Side-chain swaps in a nanobody against a HicA family toxin

The target was a type II toxin-antitoxin system HicA family toxin from Hyphomicrobiales: MPPRDFDLDIQAIRRRLEREGWRIRPSKGPHDIDTMPGRPHVAVPRGRGSLPPGTARSIARNAGWLDGSEEP

The starting nanobody, numbered sequentially along its chain, was: QVQLQESGGGLVQAGGSLRLSCAASGGSFRSYNMGWFRQAPGKEREFVAASLMLLEKTYYADSVRGRFTISRDNAKNTVYLEMNSLKPEDTAVYYCAAVSAFRTRVRRASDYKFWGQGTQVTVSS

Predicted starting complex, target first:
Amino acid sequence: MPPRDFDLDIQAIRRRLEREGWRIRPSKGPHDIDTMPGRPHVAVPRGRGSLPPGTARSIARNAGWLDGSEEP
Amino acid sequence: QVQLQESGGGLVQAGGSLRLSCAASGGSFRSYNMGWFRQAPGKEREFVAASLMLLEKTYYADSVRGRFTISRDNAKNTVYLEMNSLKPEDTAVYYCAAVSAFRTRVRRASDYKFWGQGTQVTVSS
């Protein structure tokens, strides 16, 4: 397994969403639901650790961070 | 596919400053982590700095930390390298490079998929 320089840290991603104006809403499940008017909901896992790649892609897509490309 | 074009290189005296630019076209700029690498004659291409798309964080080689600043402007599809307190040892061809934003390794040149042509920076004593 190749060495990493960083992890896709859940809290770092959450901080970006908050900085961009997303409102965090707790839910009963293992995720918080982040909302912004006019945008799809974004489900963010609770706790510490790294995002799985698929979850990171889903968050980035729904948060509008990607320019229409889902796979470079 | 994304195409990268560096500019801003040149000759500068030691202690001086330069700002490099890397313009991206033909692809989805916001899908990439962006890196700067440099290569002096007879040496391997070495990591200088990276700008992470998802975490919005920056990474630097120890030799440039505190003197160089990487930044990106997603609206202009451009990444910058501001170089201050330049030393003769910084003399090299500087390359801009791109790798998937979902990659968690950014210091290895062999992981980068797209490269610019390079711009020469020469620091005289």

All structures here were computed, so every effect on binding is a prediction and not a measurement.

Step 1 made the binder swaps Arg30→Tyr and Leu54→Trp, which fell far short of the baseline, here the starting design, in predicted binding. Arg30 in CDR1 had rested against target Trp65 and Asp67, while Leu54 in CDR2 had touched the same tryptophan and hydrogen-bonded through its backbone to target Arg16. The variant could not be placed reliably, so crowding by the two new rings was only a possible cause. Neither swap was kept.

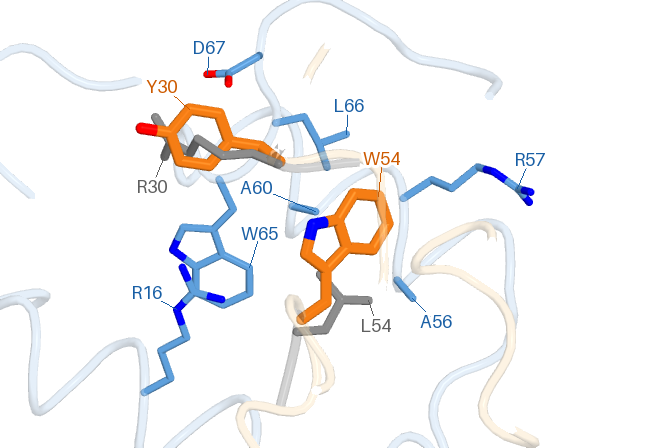
Arg30→Tyr and Leu54→Trp overlaid on the earlier pose near target Arg16, Trp65 and Asp67, with old side chains gray, new ones orange and target residues blue. Dashes in these pictures mark polar contacts in a single prediction; a bond that most other predictions lack is treated as absent in the text.

In step 2, the Leu55→Ile and Glu56→Asp variant, the predicted interaction weakened. Binder Leu55 had nestled against target Phe6, Leu8 and Ile13, whereas isoleucine met Leu8 and Ala12. Binder Glu56 had formed salt bridges with target Arg16 and Arg19, but aspartate only grazed Arg19. Being one carbon shorter, it probably lacked the reach, though either CDR2 swap could have caused the decline.

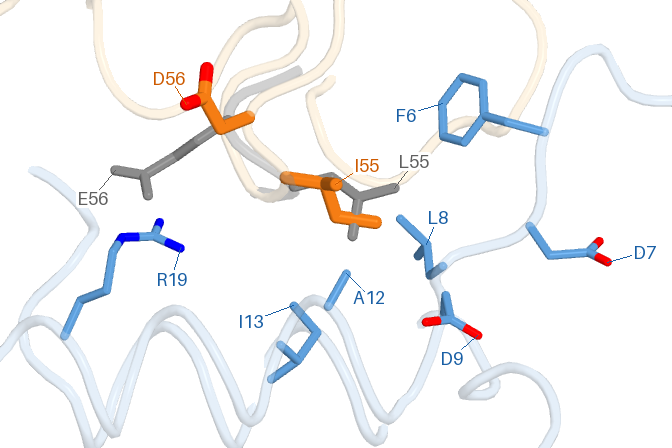
Leu55→Ile and Glu56→Asp beside target Phe6, Leu8, Ala12, Ile13 and Arg19.

Introducing Leu55→Glu and Glu56→Gly in step 3 brought a steep decline in predicted binding, with no trustworthy pose. The pair put a charge where leucine had met the target's hydrophobic patch and deleted the side chain that had paired with its arginines. Both changes were plausibly costly.

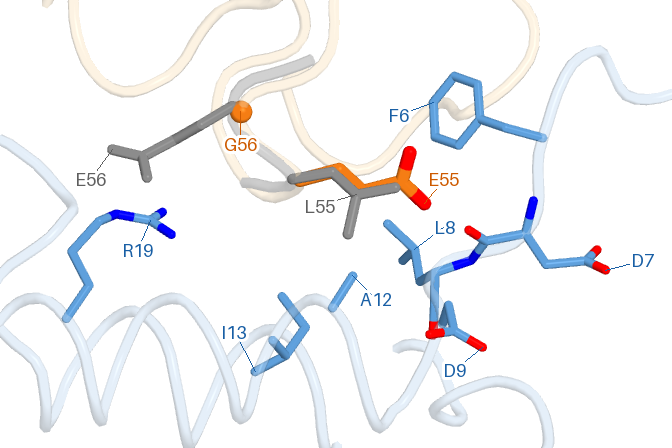
Leu55→Glu and Glu56→Gly overlaid on the earlier pose near target Phe6, Leu8, Ile13 and Arg19.

Step 4 paired Leu52→Asp with Tyr59→Ala and was predicted to underperform the baseline badly. Both CDR2 positions touched target Phe6 before and after. Binder Lys57 gained a contact with that ring, while binder Leu55 left it and picked up target Ala12. A carboxylate and a methyl group probably covered the ring less well than leucine and tyrosine had.

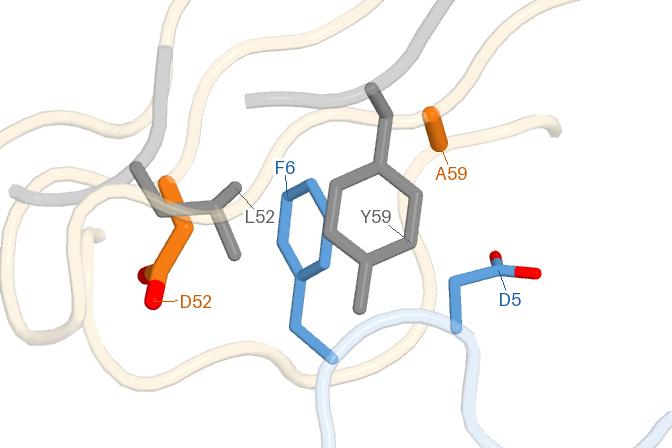
Leu52→Asp and Tyr59→Ala beside target Asp5 and Phe6.

In step 5, with Phe29→Tyr and Ser100→Tyr, the modelled interaction stayed about as strong. Binder position 29 lost a faint contact with target Asp67. In CDR3, Tyr100 reached target Glu70 and Glu71, where serine had had no steady partner, and binder Arg103 gained a salt bridge to Glu71. However, binder Asp111 came near the like-charged target Asp5, perhaps offsetting those gains. The starting design remained the baseline.

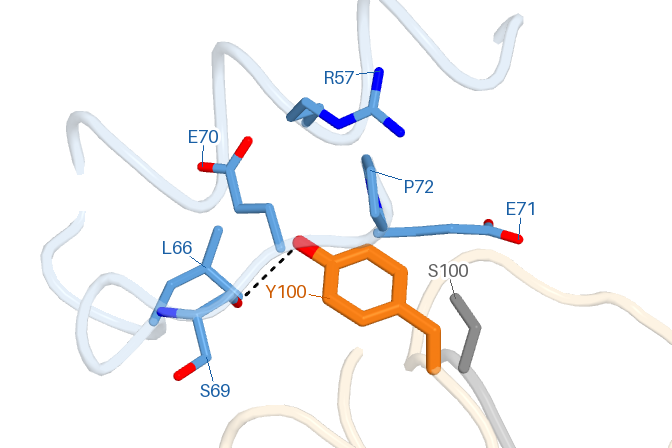
Ser100→Tyr beside target Glu70 and Glu71.

Introducing Ser31→Phe and Lys57→Asp in step 6 improved predicted binding. Ser31 in CDR1 had only brushed target Leu66 and Ser69, but phenylalanine lay against both and extended along Glu70, Glu71 and Pro72 in the target's C-terminal tail. Binder Ser28 also gained a hydrogen bond to the Glu70 backbone, and binder Arg30 a contact with Leu66. Position 57 in CDR2 had no steady partner in either form, so the ring seemed the likelier cause, although the charge reversal was not tested separately. Both swaps entered the baseline.

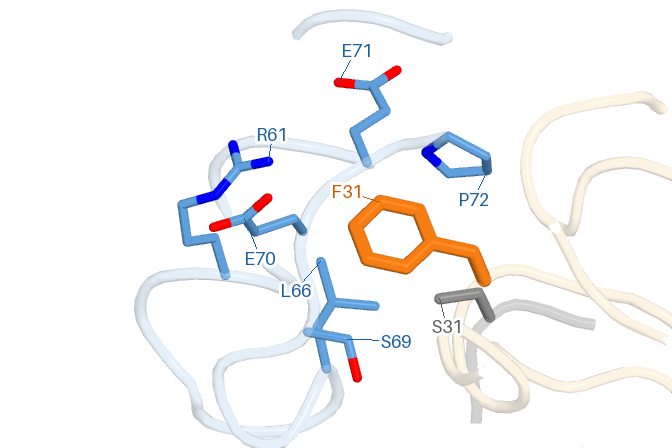
Ser31→Phe beside target Leu66, Ser69, Glu70, Glu71 and Pro72.

Step 7 combined Leu52→Pro and Arg105→Lys, and stood far below the new baseline in predicted binding. Proline still touched target Phe6, while lysine in CDR3 kept target Pro3 but lost Pro2. Binder Glu56 lost its salt bridge to target Arg16, binder Ser28 traded its bond to target Glu70 for one to Ser69, and binder Asp111 approached target Asp5. Proline's constrained backbone may have distorted CDR2.

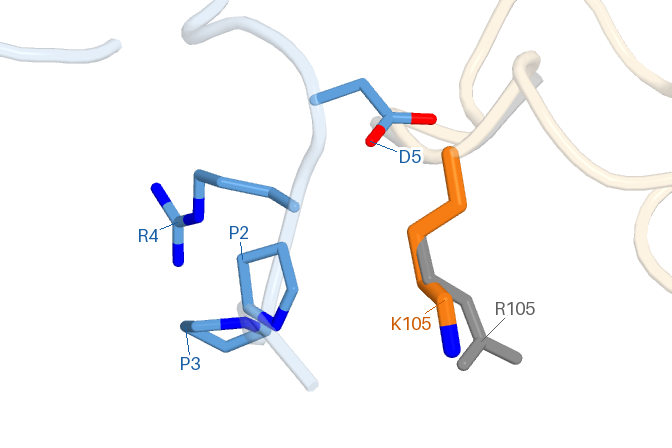
Arg105→Lys beside target Pro2, Pro3, Arg4 and Asp5.

In step 8, the Leu52→Met and Phe102→Ile variant, the predicted interaction was greatly weakened and its geometry uncertain. Binder Leu52 had leaned on target Phe6, and Phe102 in CDR3 had covered Ala56, Arg57 and Ala60 on a target helix, along with Leu66. Both replacements were hydrophobic, which suggested that shape also mattered at one or both sites.

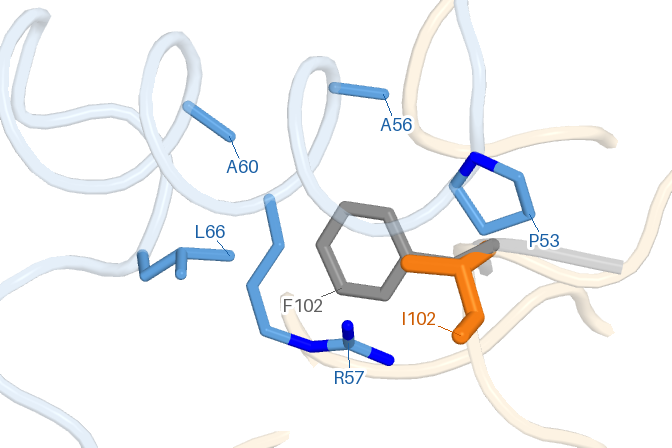
Phe102→Ile overlaid on the earlier pose near target Ala56, Arg57, Ala60 and Leu66.

Introducing Thr104→Lys and Arg105→Asp into CDR3 in step 9 cut predicted binding sharply. Threonine had fitted against target Arg4, Phe6 and Leu8, pairing backbone to backbone with Asp5 and Phe6. Lysine kept only the bond to Phe6, perhaps being too long for the site. Aspartate gave up arginine's contacts with target Pro2 and Pro3 and sat near Asp5, where repulsion was likely. A new salt bridge from binder Arg30 to target Asp67 did not compensate.

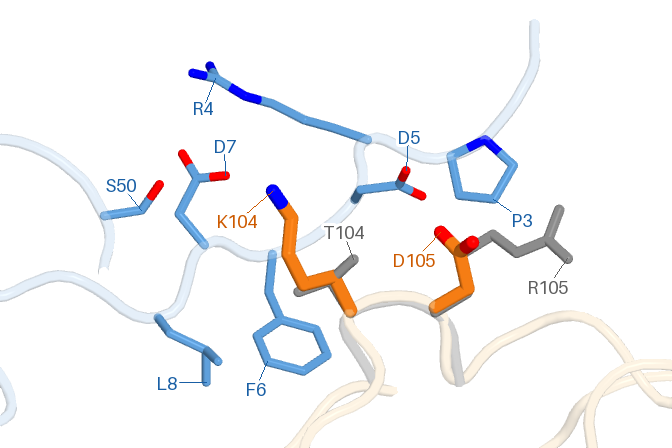
Thr104→Lys and Arg105→Asp beside target Pro3, Arg4, Asp5, Phe6 and Leu8.

Step 10, Ser28→Thr with Glu56→Asp, trailed the baseline by a wide margin in predicted binding. Binder Ser28 had bonded to the backbone of target Glu70 and touched Pro72, and binder Glu56 had bridged target Arg16 and Arg19. The shorter acid may again have fallen short, but without a dependable pose the contacts could not explain so large a loss from such modest swaps.

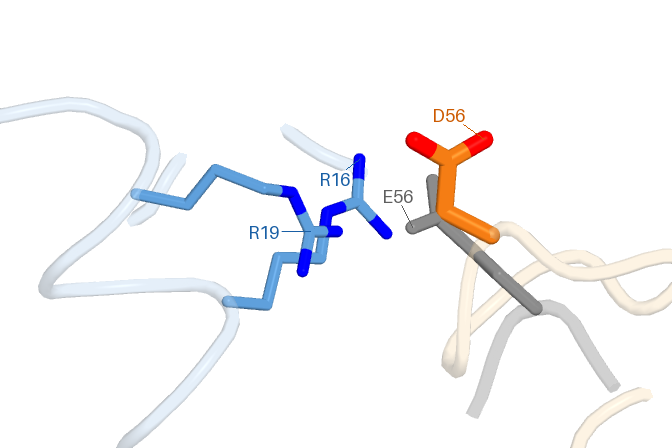
Glu56→Asp beside target Arg16 and Arg19.

In step 11, with Met53→Trp and Thr104→Ile, the computed interaction became much weaker, and no convincing complex emerged. Met53 in CDR2 had lain against target Trp65, its backbone bonded to target Arg16. Extra bulk there, or where binder Thr104 met the target's N-terminal loop, may have disrupted the close approach that backbone hydrogen bonds require.

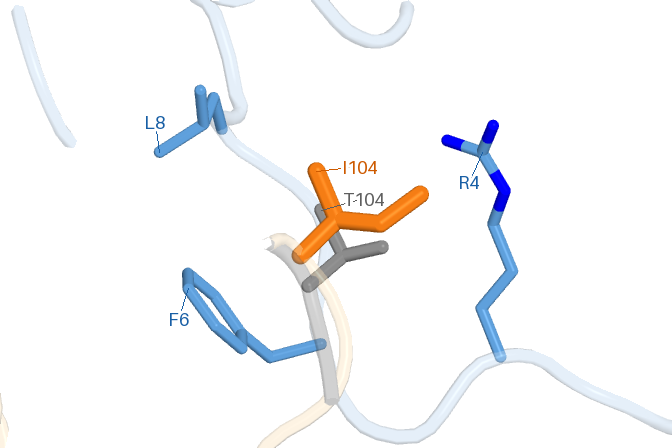
Thr104→Ile beside target Arg4, Phe6 and Leu8.

Introducing Leu52→Glu and Glu56→Trp in step 12 gave a large drop in predicted binding and left the binder's placement unresolved. Judging from the old contacts, both CDR2 swaps were mismatched: an acid replaced the hydrophobic partner of target Phe6, and a neutral ring replaced the acidic partner of target Arg16 and Arg19.

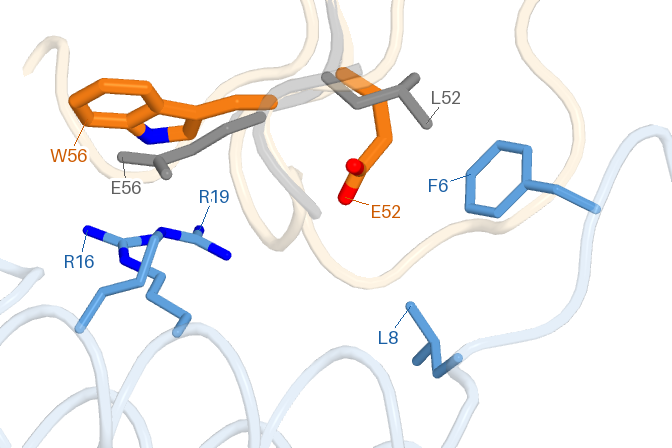
Leu52→Glu and Glu56→Trp overlaid on the earlier pose near target Phe6, Leu8, Arg16 and Arg19.

Step 13 joined Arg30→Ile to Glu56→Arg and was predicted to do far worse than the baseline, with no reliable pose. Binder Arg30 had bonded to the backbone of target Trp65 and touched Leu66 and Asp67, and an isoleucine side chain cannot hydrogen-bond. Arginine at binder position 56 would presumably have been repelled by target Arg16 and Arg19.

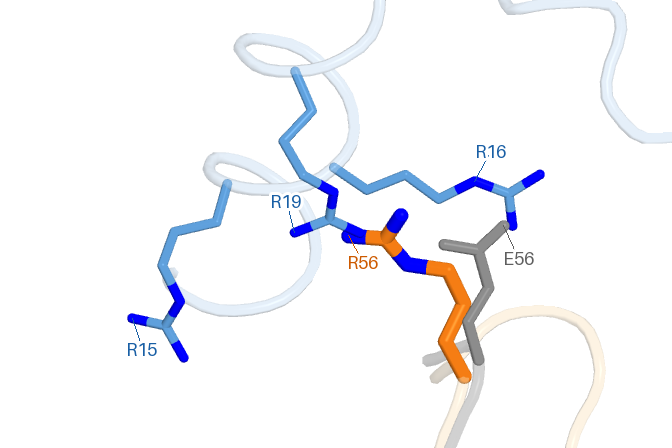
Glu56→Arg overlaid on the earlier pose near target Arg15, Arg16 and Arg19.

In step 14, the Leu55→Phe and Phe102→Ala variant, the predicted interaction was severely weakened, and the complex could not be modelled with confidence. Alanine removed the ring that had spanned target Ala56, Arg57, Ala60 and Leu66. Phenylalanine at binder position 55 may also have fitted poorly where leucine had met target Phe6 and Ile13.

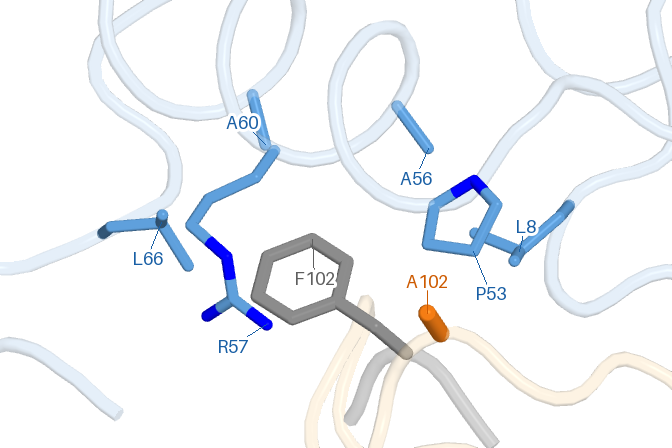
Phe102→Ala beside target Ala56, Arg57, Ala60 and Leu66.

Introducing Ser28→Arg and Phe31→Trp in step 15 raised predicted binding. Binder Arg28 kept serine's bond to the target Glu70 backbone and its contact with Pro72. It also lay along target Gly68 and Glu70 and bonded to Asp67 through its own backbone. Its charge may have suited the acidic tail, though no salt bridge appeared. Binder Trp31 kept most of phenylalanine's contacts, exchanged target Ser69 for Asp67, and hydrogen-bonded to the Asp67 backbone, as an indole NH can and a phenyl ring cannot. The backbones of binder Phe29 and Arg30 now bonded to Asp67 too, suggesting that CDR1 as a whole had settled closer. The swaps shared the credit, and both entered the baseline.

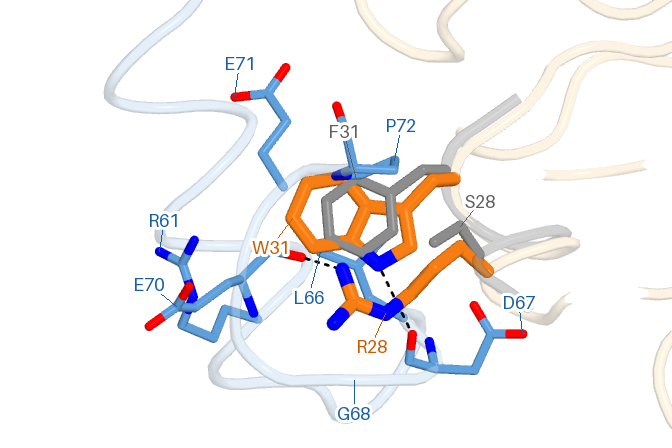
Ser28→Arg and Phe31→Trp beside target Leu66, Asp67, Gly68, Glu70, Glu71 and Pro72.

Step 16, Arg28→Leu with Met53→Val, underperformed that baseline in predicted binding. Leucine retained only the contact with target Pro72. Valine kept the backbone bond to target Arg16 but no longer reached Trp65. Binder Leu54 also lost target Trp65, and binder Trp31 let go of target Asp67, so the shorter side chains seemed to unsettle their neighbours. Neither swap was kept.

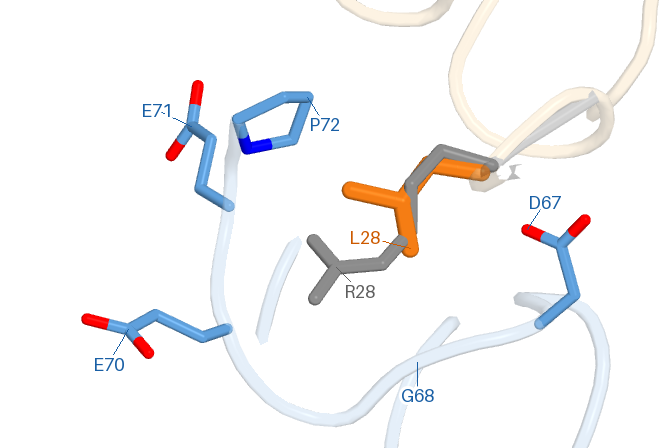
Arg28→Leu beside target Asp67, Gly68, Glu70 and Pro72.

The best design came from step 15 and carried Ser28→Arg, Ser31→Trp and Lys57→Asp. It was predicted to bind far better than the start, with a confidently modelled interface: QVQLQESGGGLVQAGGSLRLSCAASGGRFRWYNMGWFRQAPGKEREFVAASLMLLEDTYYADSVRGRFTISRDNAKNTVYLEMNSLKPEDTAVYYCAAVSAFRTRVRRASDYKFWGQGTQVTVSS

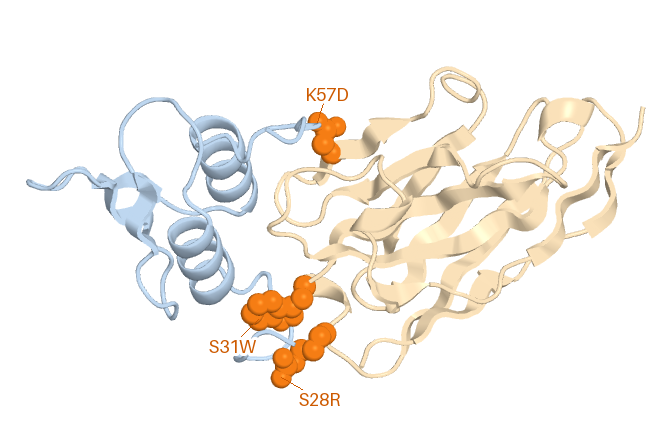
The final complex, with the target pale blue, the binder pale orange and the side chains that differ from the start as orange spheres.

Against the target's C-terminal tail, the predictions favored large CDR1 side chains that both cover surface and hydrogen-bond to backbone: arginine at 28 and 30, and an aromatic at 31, best as tryptophan alongside Arg28. In CDR2 they favored keeping Leu52, Leu55 and Tyr59 around target Phe6, Met53 and Leu54 against target Trp65, and glutamate at 56 to reach target Arg16 and Arg19. Binder Asp57 had no evident contact role. In CDR3 they favored the Phe102 ring on the target helix and compact Thr104 along the N-terminal loop, where binder Val106 and Arg107, never varied, held target Asp5.

Because swaps always came in pairs, these single-position preferences were inferences. The predictions argued against charges at the hydrophobic patch, an acid near target Asp5, a shorter, neutral or positive residue at binder position 56, and changes of size or shape among the CDR2 and CDR3 side chains already fitted to the target.